Editing an antibody Fv against a Deinococcus DUF2283 protein

The target is a DUF2283 domain-containing protein from an unclassified Deinococcus, and the binder is an antibody Fv with a heavy chain (HC) and a light chain (LC). Nothing here has been assayed: every structure and every effect on binding is a model's prediction.

Target sequence: MEIRIDEQANAAYIRLASGKVHETRTVGEFHVDYARSGKVLGIEILGLRQYLEKHGSIKIPPRLLQQANAA

Starting design: VH: QVQLVESGGGVVQPGRSLRLSCAASGFYFLAYSMHWVRQAPGKGLEWVAVMSSNGSSADYVDSVKGRFTISRDNSKNTLYLQMNRLRAEDTAVYYCARSPSFTIERDGKPYTYSMDVWGQGTTVTVSS VL: DIQMTQSPSSLSASVGDRVTITCRASQGISNYLGWYQQKPGKAPKRLIYAASRLSSGVPSRFSGSGSGTEFTLTISSVQPEDFVTYYCLQYYSSPRTFGGGTKVEIK

This is the structural model for those sequences.
């Protein structure tokens, strides 16, 4: 799991698994990258400052972690 | 360059107060939970406290609850530890450290990532 | 609170030896286990997180294994700079707790 924080872009990306991105879907406040198999590859947060001020942390639903670990 | 610099340590008598500061630079401070960890002379590491990225929540080791207050000022990229009613057993090097601010929402557990960058510490000595 | 029992408290080794350090958690902590190295007079440095993941810039001679309650740090071929102290940390629950430390000494 790698976390990349880009203050200037006001975004964060969490890489959960390696693979080629097939599609991206919005899940709640997240933009989730999926492989063709349906495996979660990564999670993008846009509007990071606003998110962190509201939530106090990046709150990852356990189901997304399970879908990244299904390899 | 990611950097954490602690200050405010000193020699004080039991019952007195000190306020520690930790100046952060080279990274997006709001994106991190911040911690204090201490080490008594010749002893191991003891986690002391955590402050959430937006300053809204804190937790402490039991031995300091009610005496220590962790806080942060995100406009100054600075973490604080107010230490009241100091005891001899609080004598230690105090480190600040960061951890990426993310949690698993199931079970309400906010600690899903370890501390990756530490300061060099500031020394607090409590003696009569 | 989760207690971390680290063993041994000290060990002696020669350059090139394989060194193994163990931490045992008083309850299951999944893979929320880190390993830290501390040189005298210096702040701790993270070696391993998530039980087995190597931190950036850490030499590949360091490896971690385990899950649940039992965890191991291995140094495959100990080097002169590795004769320092090591700590495990559980970050599964608050308060976070360290093991008691292992001092690795030159024989």
């Amino acid at each position: 799991m790698e976390i990349r924080i880009d203050e200037q872009a006001n975004a964060a990306y969490i890489r959960l698994a390696s693979g080629k991105v097939h599609e991206t879907r919005t899940v709640g406040e997240f933009h989730v990258d999926y492989a063709r198999s349906g495996k979660v590859l990564g999670i993008e947060i846009l509007g990071l400052r606003q998110y962190l001020e509201k939530h106090g942390s990046i709150k990852i639903p356990p189901r997304l972690l399970q879908q990244a670990n299904a390899a | 360059q990611v950097q954490l610099v602690e200050s405010g340590g000193g020699v004080v008598q039991p019952g007195r107060s000190l306020r520690l500061s930790c100046a952060a630079s080279g990274f997006y401070f709001l994106a991190y939970s911040m911690h204090w960890v201490r080490q008594a002379p010749g002893k191991g590491l003891e986690w002391v406290a955590v402050m959430s990225s937006n300053g809204s929540s804190a937790d402490y080791v039991d031995s300091v609850k009610g005496r220590f207050t962790i806080s942060r000022d995100n406009s100054k990229n600075t973490l604080y530890l107010q230490m009241n009613r100091l005891r001899a057993e609080d004598t230690a090097v105090y480190y600040c450290a960061r951890s990426p601010s993310f949690t698993i929402e199931r079970d309400g557990k906010p600690y899903t990532y370890s501390m990756d960058v530490w300061g060099q510490g500031t020394t607090v000595t409590v003696s009569s | 609170d989760i207690q971390m029992t680290q063993s041994p408290s000290s060990l002696s080794a020669s350059v090139g030896d394989r060194v193994t350090i163990t931490c045992r958690a008083s309850q299951g902590i999944s893979n929320y286990l880190g390993w830290y190295q501390q040189k005298p007079g210096k702040a701790p440095k993270r070696l391993i997180y998530a039980a087995s993941r190597l931190s950036s810039g850490v030499p590949s001679r360091f490896s971690g294994s385990g899950s649940g309650t039992e965890f191991t740090l291995t140094i495959s071929s100990v080097q002169p700079e590795d004769f320092v102290t090591y700590y495990c940390l559980q970050y599964y629950s608050s308060p976070r707790t360290f093991g008691g430390g292992t001092k690795v000494e030159i024989k």

Residues are numbered sequentially along each chain, not by an antibody scheme. The starting design sits on the target through its heavy-chain loops. In CDR-H1, HC Y28, L30, A31 and Y32 cover target I5, E7 and the helix bearing L48, R49 and L52. CDR-H2 meets target E53 and G56. CDR-H3 runs alongside the target's G56 to I60 loop, pairing backbone to backbone, while HC F102 lies against target M1, I3, I58 and I60.

We begin with HC S52→R, in CDR-H2. Under this mutant, interaction with the target is predicted to be strongly disfavoured. The serine only grazes target G56, and with arginine the model cannot place the binder reliably. A long, charged side chain may not fit so near the target's backbone.

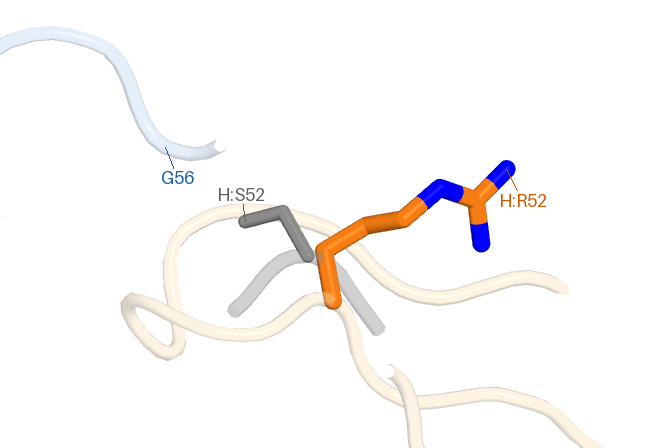
HC S52→R near target G56, with the old side chain in gray, the new one in orange and target residues in blue. In every panel, a dashed line is a polar contact in that particular model; the text follows the consensus of the predictions, so the two can differ.

HC Y32→I, in CDR-H1, presumably makes the binder far inferior to the running best, which is still the starting design. The tyrosine rests against target I5, whereas the mutant has no dependable binding mode. Isoleucine is hydrophobic too, so the missing ingredient may be the flat ring.

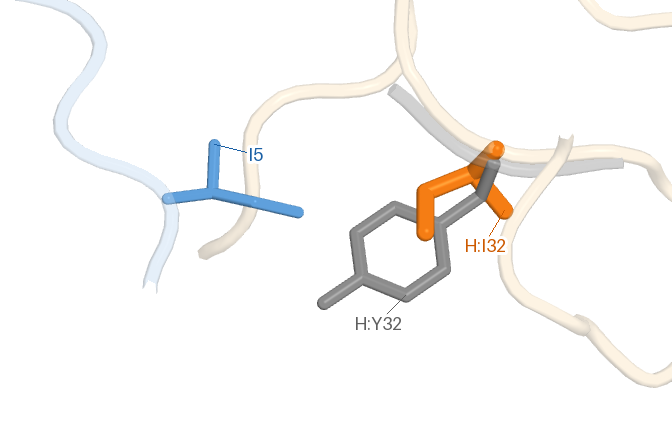
HC Y32→I beside target I5, with the mutant laid onto the earlier design's pose.

In terms of predicted binding, HC R106→I, in CDR-H3, is a large step backward. The arginine has no lasting contact with the target, yet without it the modelled complex becomes uncertain. The contacts do not explain this.

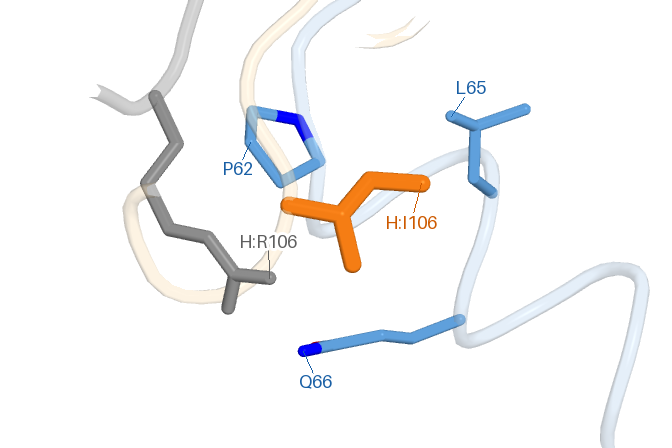
HC R106→I laid onto the earlier design's pose, with target P62, L65 and Q66.

Under the HC N54→D mutant, in CDR-H2, interaction is expected to be strongly favoured, and it becomes the running best. The asparagine hydrogen-bonds to the backbone of target E53 and lies against E53 and G56. With aspartate the pose shifts, leaving the side chain just within reach of target S57 and K59. HC Y28 leaves target I5 but gains R49, L52 and a backbone hydrogen bond to E7. HC L30 loses target R49, and HC S53 loses its backbone pairing with G56. A negative charge plausibly sits better near lysine than near glutamate, though the benefit may come from the reseating as a whole.

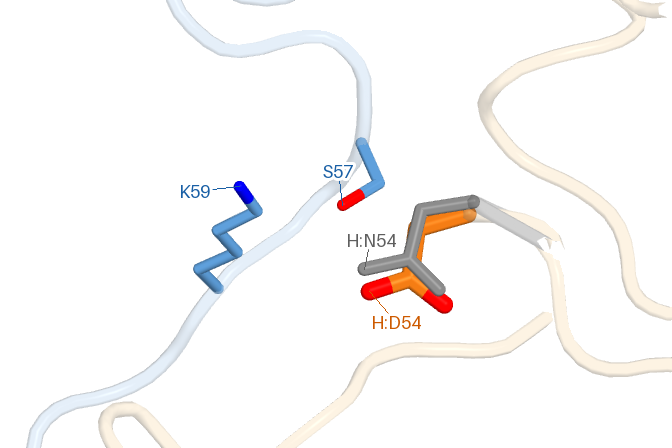
HC N54→D with target S57 and K59, the old binder laid onto the new pose.

HC S33→A, in CDR-H1, presumably makes the binder superior to the running best, and it is carried forward. Neither side chain keeps contact with the target, so the contacts offer no explanation. Removing the hydroxyl may help the binder's own loops settle.

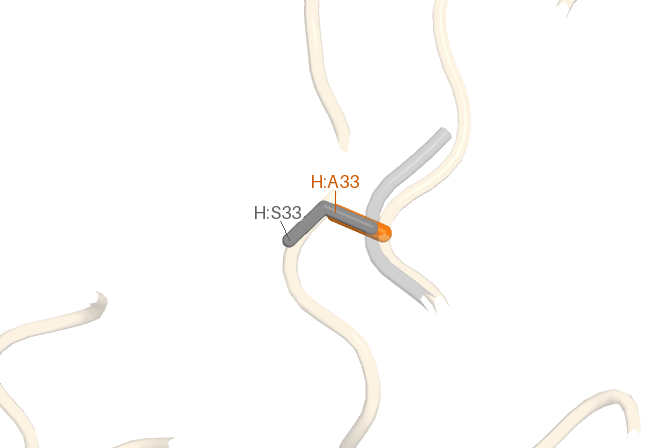
HC S33→A, with no target residue close enough to be drawn.

For modelled binding, HC F102→W, in CDR-H3, is a large step backward. In the running best, phenylalanine nestles among target M1, I3, I14, I58, I60 and L65. Tryptophan keeps M1, I58 and I60 but loses the rest. CDR-H2 gains contact with target G56, while HC Y28 loses L48 and HC Y111 loses M1. The larger ring probably cannot seat fully in this hydrophobic pocket.

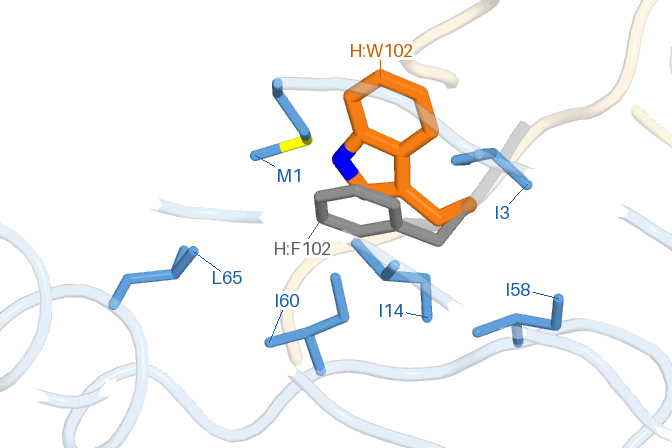
HC F102→W among target M1, I3, I14, I58, I60 and L65.

Under HC S101→I, one position earlier, interaction is predicted to be heavily disfavoured. The serine only brushes target I3 and I58, and isoleucine leaves the model unsure where the binder sits. Hydrophobic neighbours do not guarantee room for a branched side chain, and serine may also help shape the loop.

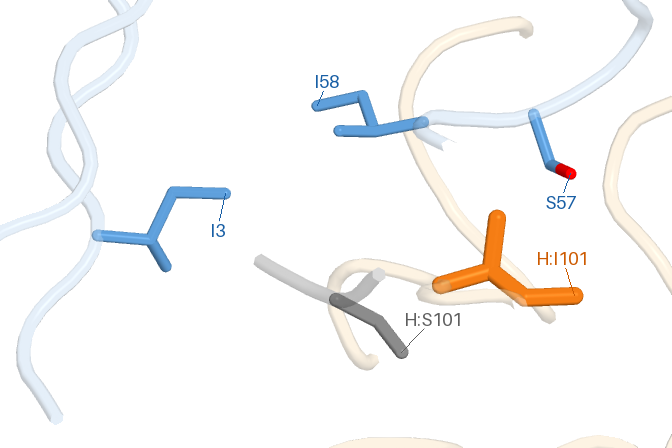
HC S101→I with target I3, S57 and I58.

HC S53→E, in CDR-H2, presumably leaves the binder far inferior to the running best. Serine skims target S57, and glutamate presses against it more fully, but finds no salt bridge. The extra contact may not repay the cost of fitting a larger, charged group next to HC D54.

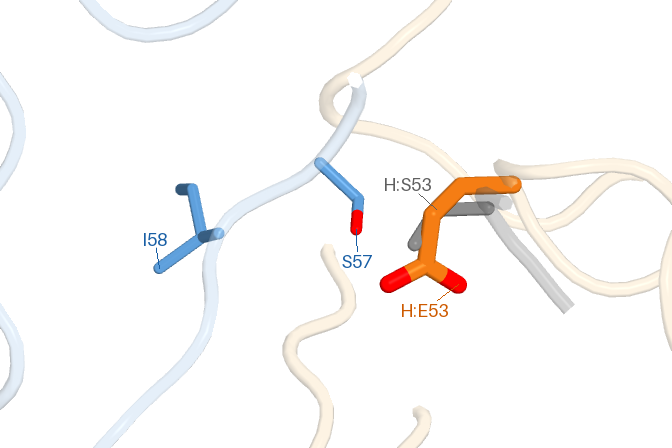
HC S53→E with target S57 and I58.

In terms of predicted binding, HC E105→Q with HC Y113→G, both in CDR-H3, is neither a gain nor a loss, and the pair is not kept. Like glutamate, glutamine lies along target K59, I60 and P61 and pairs with the I60 backbone; it also hydrogen-bonds to the K59 backbone. Glycine gives up the tyrosine's contact with target E2 and hardly reaches I3. Either both edits are tolerated or their effects cancel.

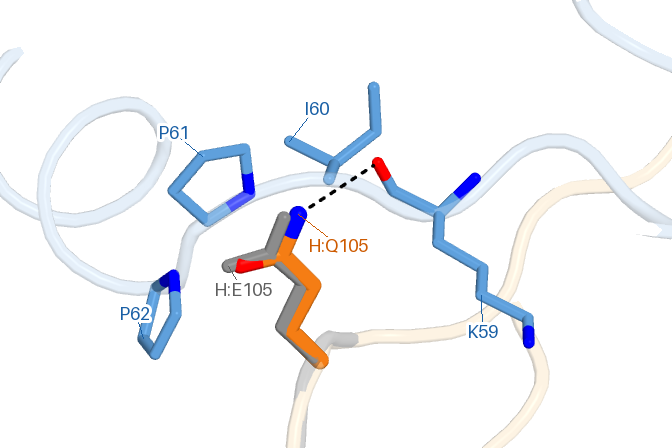
HC E105→Q with target K59, I60, P61 and P62.

Under the HC S101→W mutant, computed interaction is strongly disfavoured. Despite its size, tryptophan makes only glancing contact with target I58 and loses the serine's light touch on I3. HC D54 takes over target G56 from HC L30, and LC Y32 loses target M1. As with isoleucine, added bulk seems to disturb this stretch of CDR-H3.

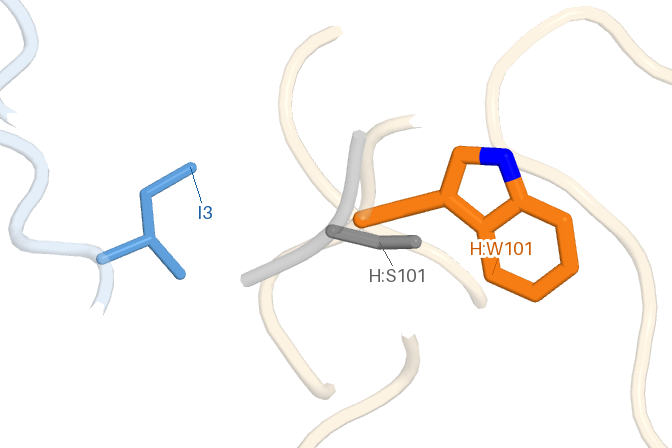
HC S101→W near target I3.

HC G26→L in CDR-H1, together with HC F102→P, presumably makes the binder far inferior to the running best. The glycine just reaches target E7, the phenylalanine fills the hydrophobic pocket, and the mutant yields no trustworthy complex. Proline removes the ring and constrains the backbone, making it a natural suspect, but losing a flexible glycine could also matter.

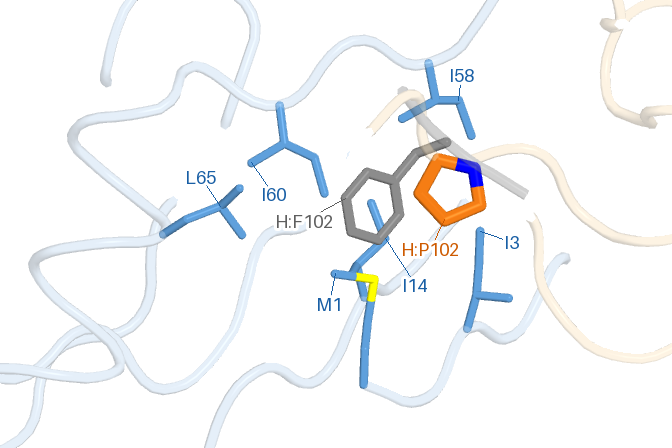
HC F102→P among target M1, I3, I14, I58, I60 and L65.

For predicted binding, HC Y28→H with HC L30→K, both in CDR-H1, is a step backward. Histidine retains the tyrosine's contacts with target E7, L48, R49 and L52 and adds a hydrogen bond to E7. Lysine, like leucine, lies against target L52 and G56, while HC A31 moves from target I5 to I58. More polar side chains may suit this leucine-rich patch less well, though neither edit can be singled out.

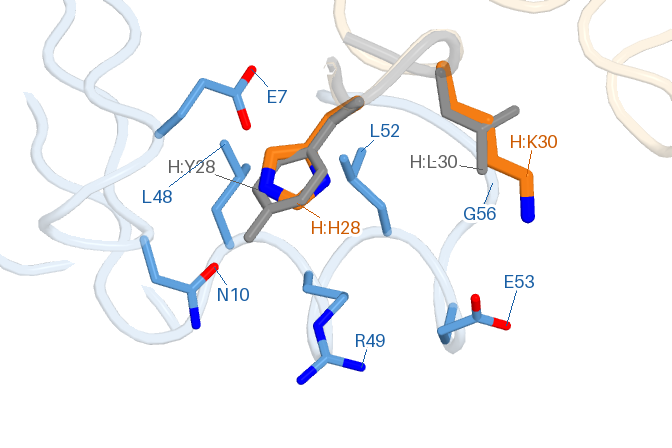
HC Y28→H and L30→K with target E7, N10, L48, R49, L52, E53 and G56.

Under LC R53→K, in CDR-L2, interaction is expected to be essentially unaffected, so arginine stays. Both residues form a salt bridge with target E2. Lysine avoids the arginine's close approach to the like-charged target R15, but that brings no evident benefit.

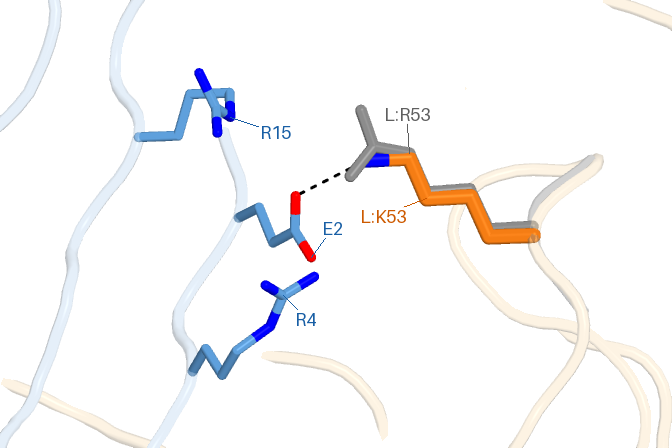
LC R53→K with target E2, R4 and R15.

HC S53→Y presumably makes the binder far inferior to the running best. Where serine lightly meets target S57, tyrosine leaves no convincing bound arrangement. Glutamate and tyrosine differ in chemistry but are both larger than serine, which suggests that space is limited here.

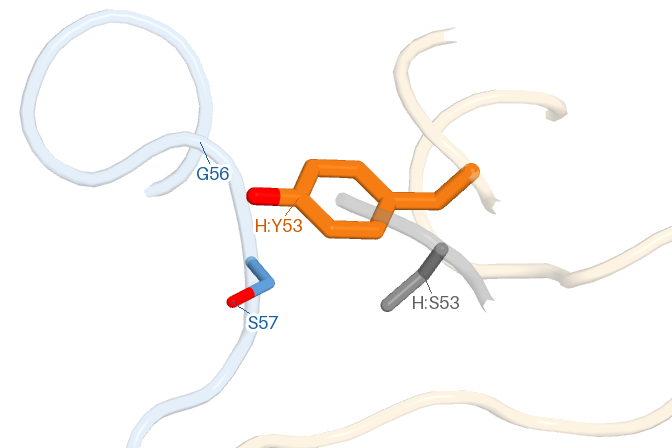
HC S53→Y with target G56 and S57.

In terms of modelled binding, HC T103→I with HC Y113→G, both in CDR-H3, is an improvement, and both edits enter the running best. Isoleucine preserves the threonine's backbone hydrogen bonds with target I58 and I60; both are beta-branched residues, suited to an extended backbone. Glycine abandons target E2 and I3, while HC Y111 gains I3 and a hydrogen bond to the M1 backbone. HC P100 loses target I5, and LC Y32 no longer rests against M1. Removing one tyrosine may make room for the other, but neither edit is tested alone, so the credit belongs to the pair.

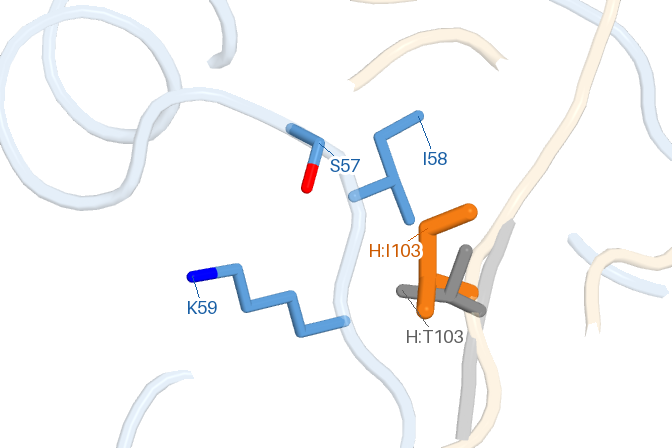
HC T103→I with target S57, I58 and K59.

Under HC S101→A with HC E105→N, interaction is predicted to be strongly disfavoured. Alanine grazes target L52 instead of I3 and I58. Asparagine hydrogen-bonds to the backbone of target I60, but loses the glutamate's backbone pairing and its spread along K59 to P61. HC F102 also loses target I14, among other rearrangements. Asparagine may be too short, since the longer glutamine kept those contacts. Alternatively, position 101 may need serine itself and not merely a small residue.

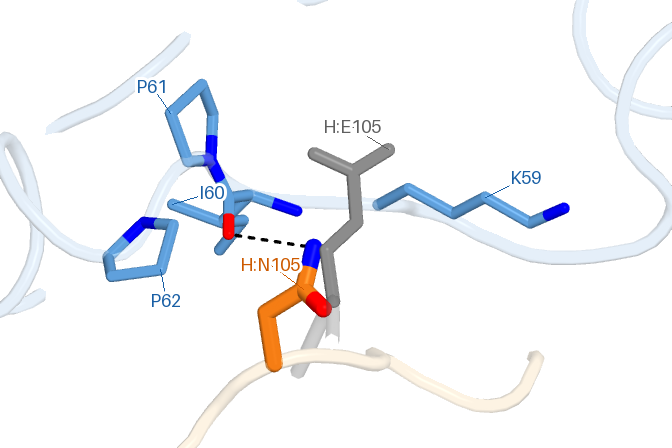
HC E105→N with target K59, I60, P61 and P62.

HC F27→N with HC Y28→T, in CDR-H1, presumably leaves the binder on par with the running best, and neither is adopted. Phenylalanine scarcely reaches target E7, whereas asparagine settles against R49. Threonine keeps target E7 and L52 and hydrogen-bonds to E7, but gives up L48, R49 and the tyrosine's hydrogen bond to N10. HC A31 gains target L52 and I58, and HC P100 regains I5, while LC Y32 loses a hydrogen bond to M1. Neighbours apparently compensate for the missing ring.

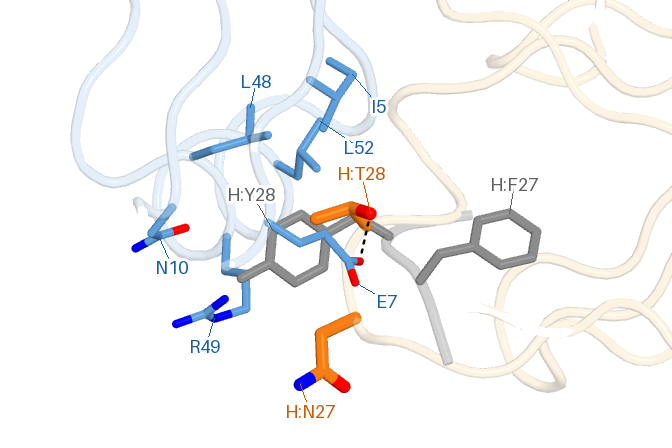
HC F27→N and Y28→T with target I5, E7, N10, L48, R49 and L52.

For predicted binding, HC Y32→F is neither a gain nor a loss, so tyrosine remains. Both rings rest against target I5. Set beside the isoleucine mutant, this suggests that the aromatic ring matters and the hydroxyl is dispensable.

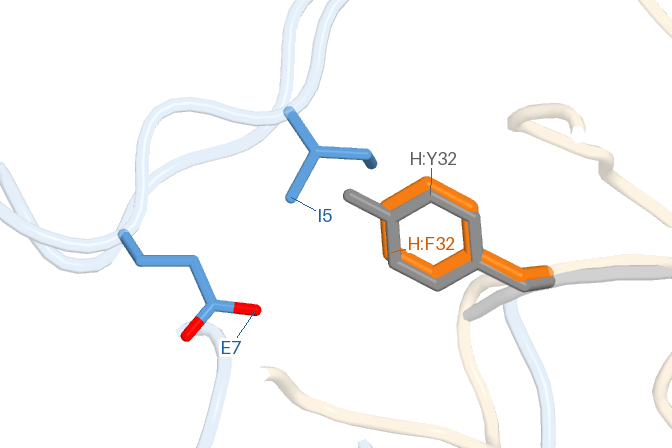
HC Y32→F with target I5 and E7.

The best design overall carries HC S33→A, N54→D, T103→I and Y113→G, with the light chain unchanged. It is predicted to bind far better than the start, and its modelled interface is confident.

Final design: VH: QVQLVESGGGVVQPGRSLRLSCAASGFYFLAYAMHWVRQAPGKGLEWVAVMSSDGSSADYVDSVKGRFTISRDNSKNTLYLQMNRLRAEDTAVYYCARSPSFIIERDGKPYTGSMDVWGQGTTVTVSS VL: DIQMTQSPSSLSASVGDRVTITCRASQGISNYLGWYQQKPGKAPKRLIYAASRLSSGVPSRFSGSGSGTEFTLTISSVQPEDFVTYYCLQYYSSPRTFGGGTKVEIK

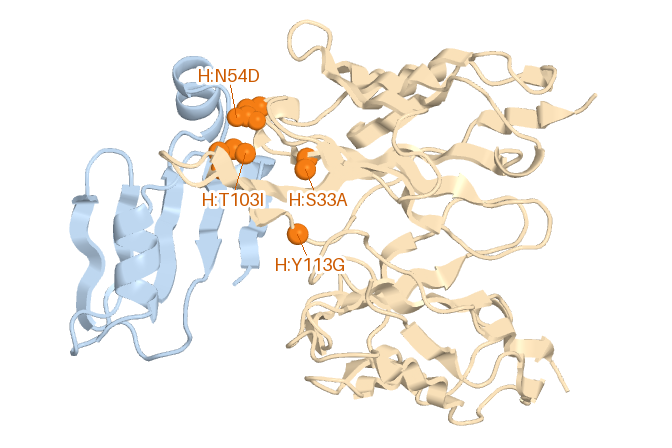
The whole final complex, with the target in pale blue, the binder in pale orange and side chains that differ from the start as orange spheres.

For this target, the predictions favour an extended CDR-H3 whose HC I103 and E105 pair with the backbone of target I58 and I60. Phenylalanine at HC 102 fills the adjoining hydrophobic pocket, HC I104 covers target P62 and L65, and HC Y111 meets target M1 and I3. Position HC 105 appears to suit a long side chain, charged or not.

Around that core, they favour an aromatic ring at HC 32 against target I5, aspartate at HC 54 and alanine at HC 33. HC Y28 and L30 cover the patch around target E7 and L52, although threonine can serve at 28 alongside asparagine at 27. Either arginine or lysine at LC 53 pairs with target E2.

The predictions argue against enlarging the serines at HC 52, 53 and 101, putting tryptophan at HC 102, or replacing HC R106 with isoleucine. Several of these positions make little or no contact with the target, so a lightly engaged residue is not necessarily free to change.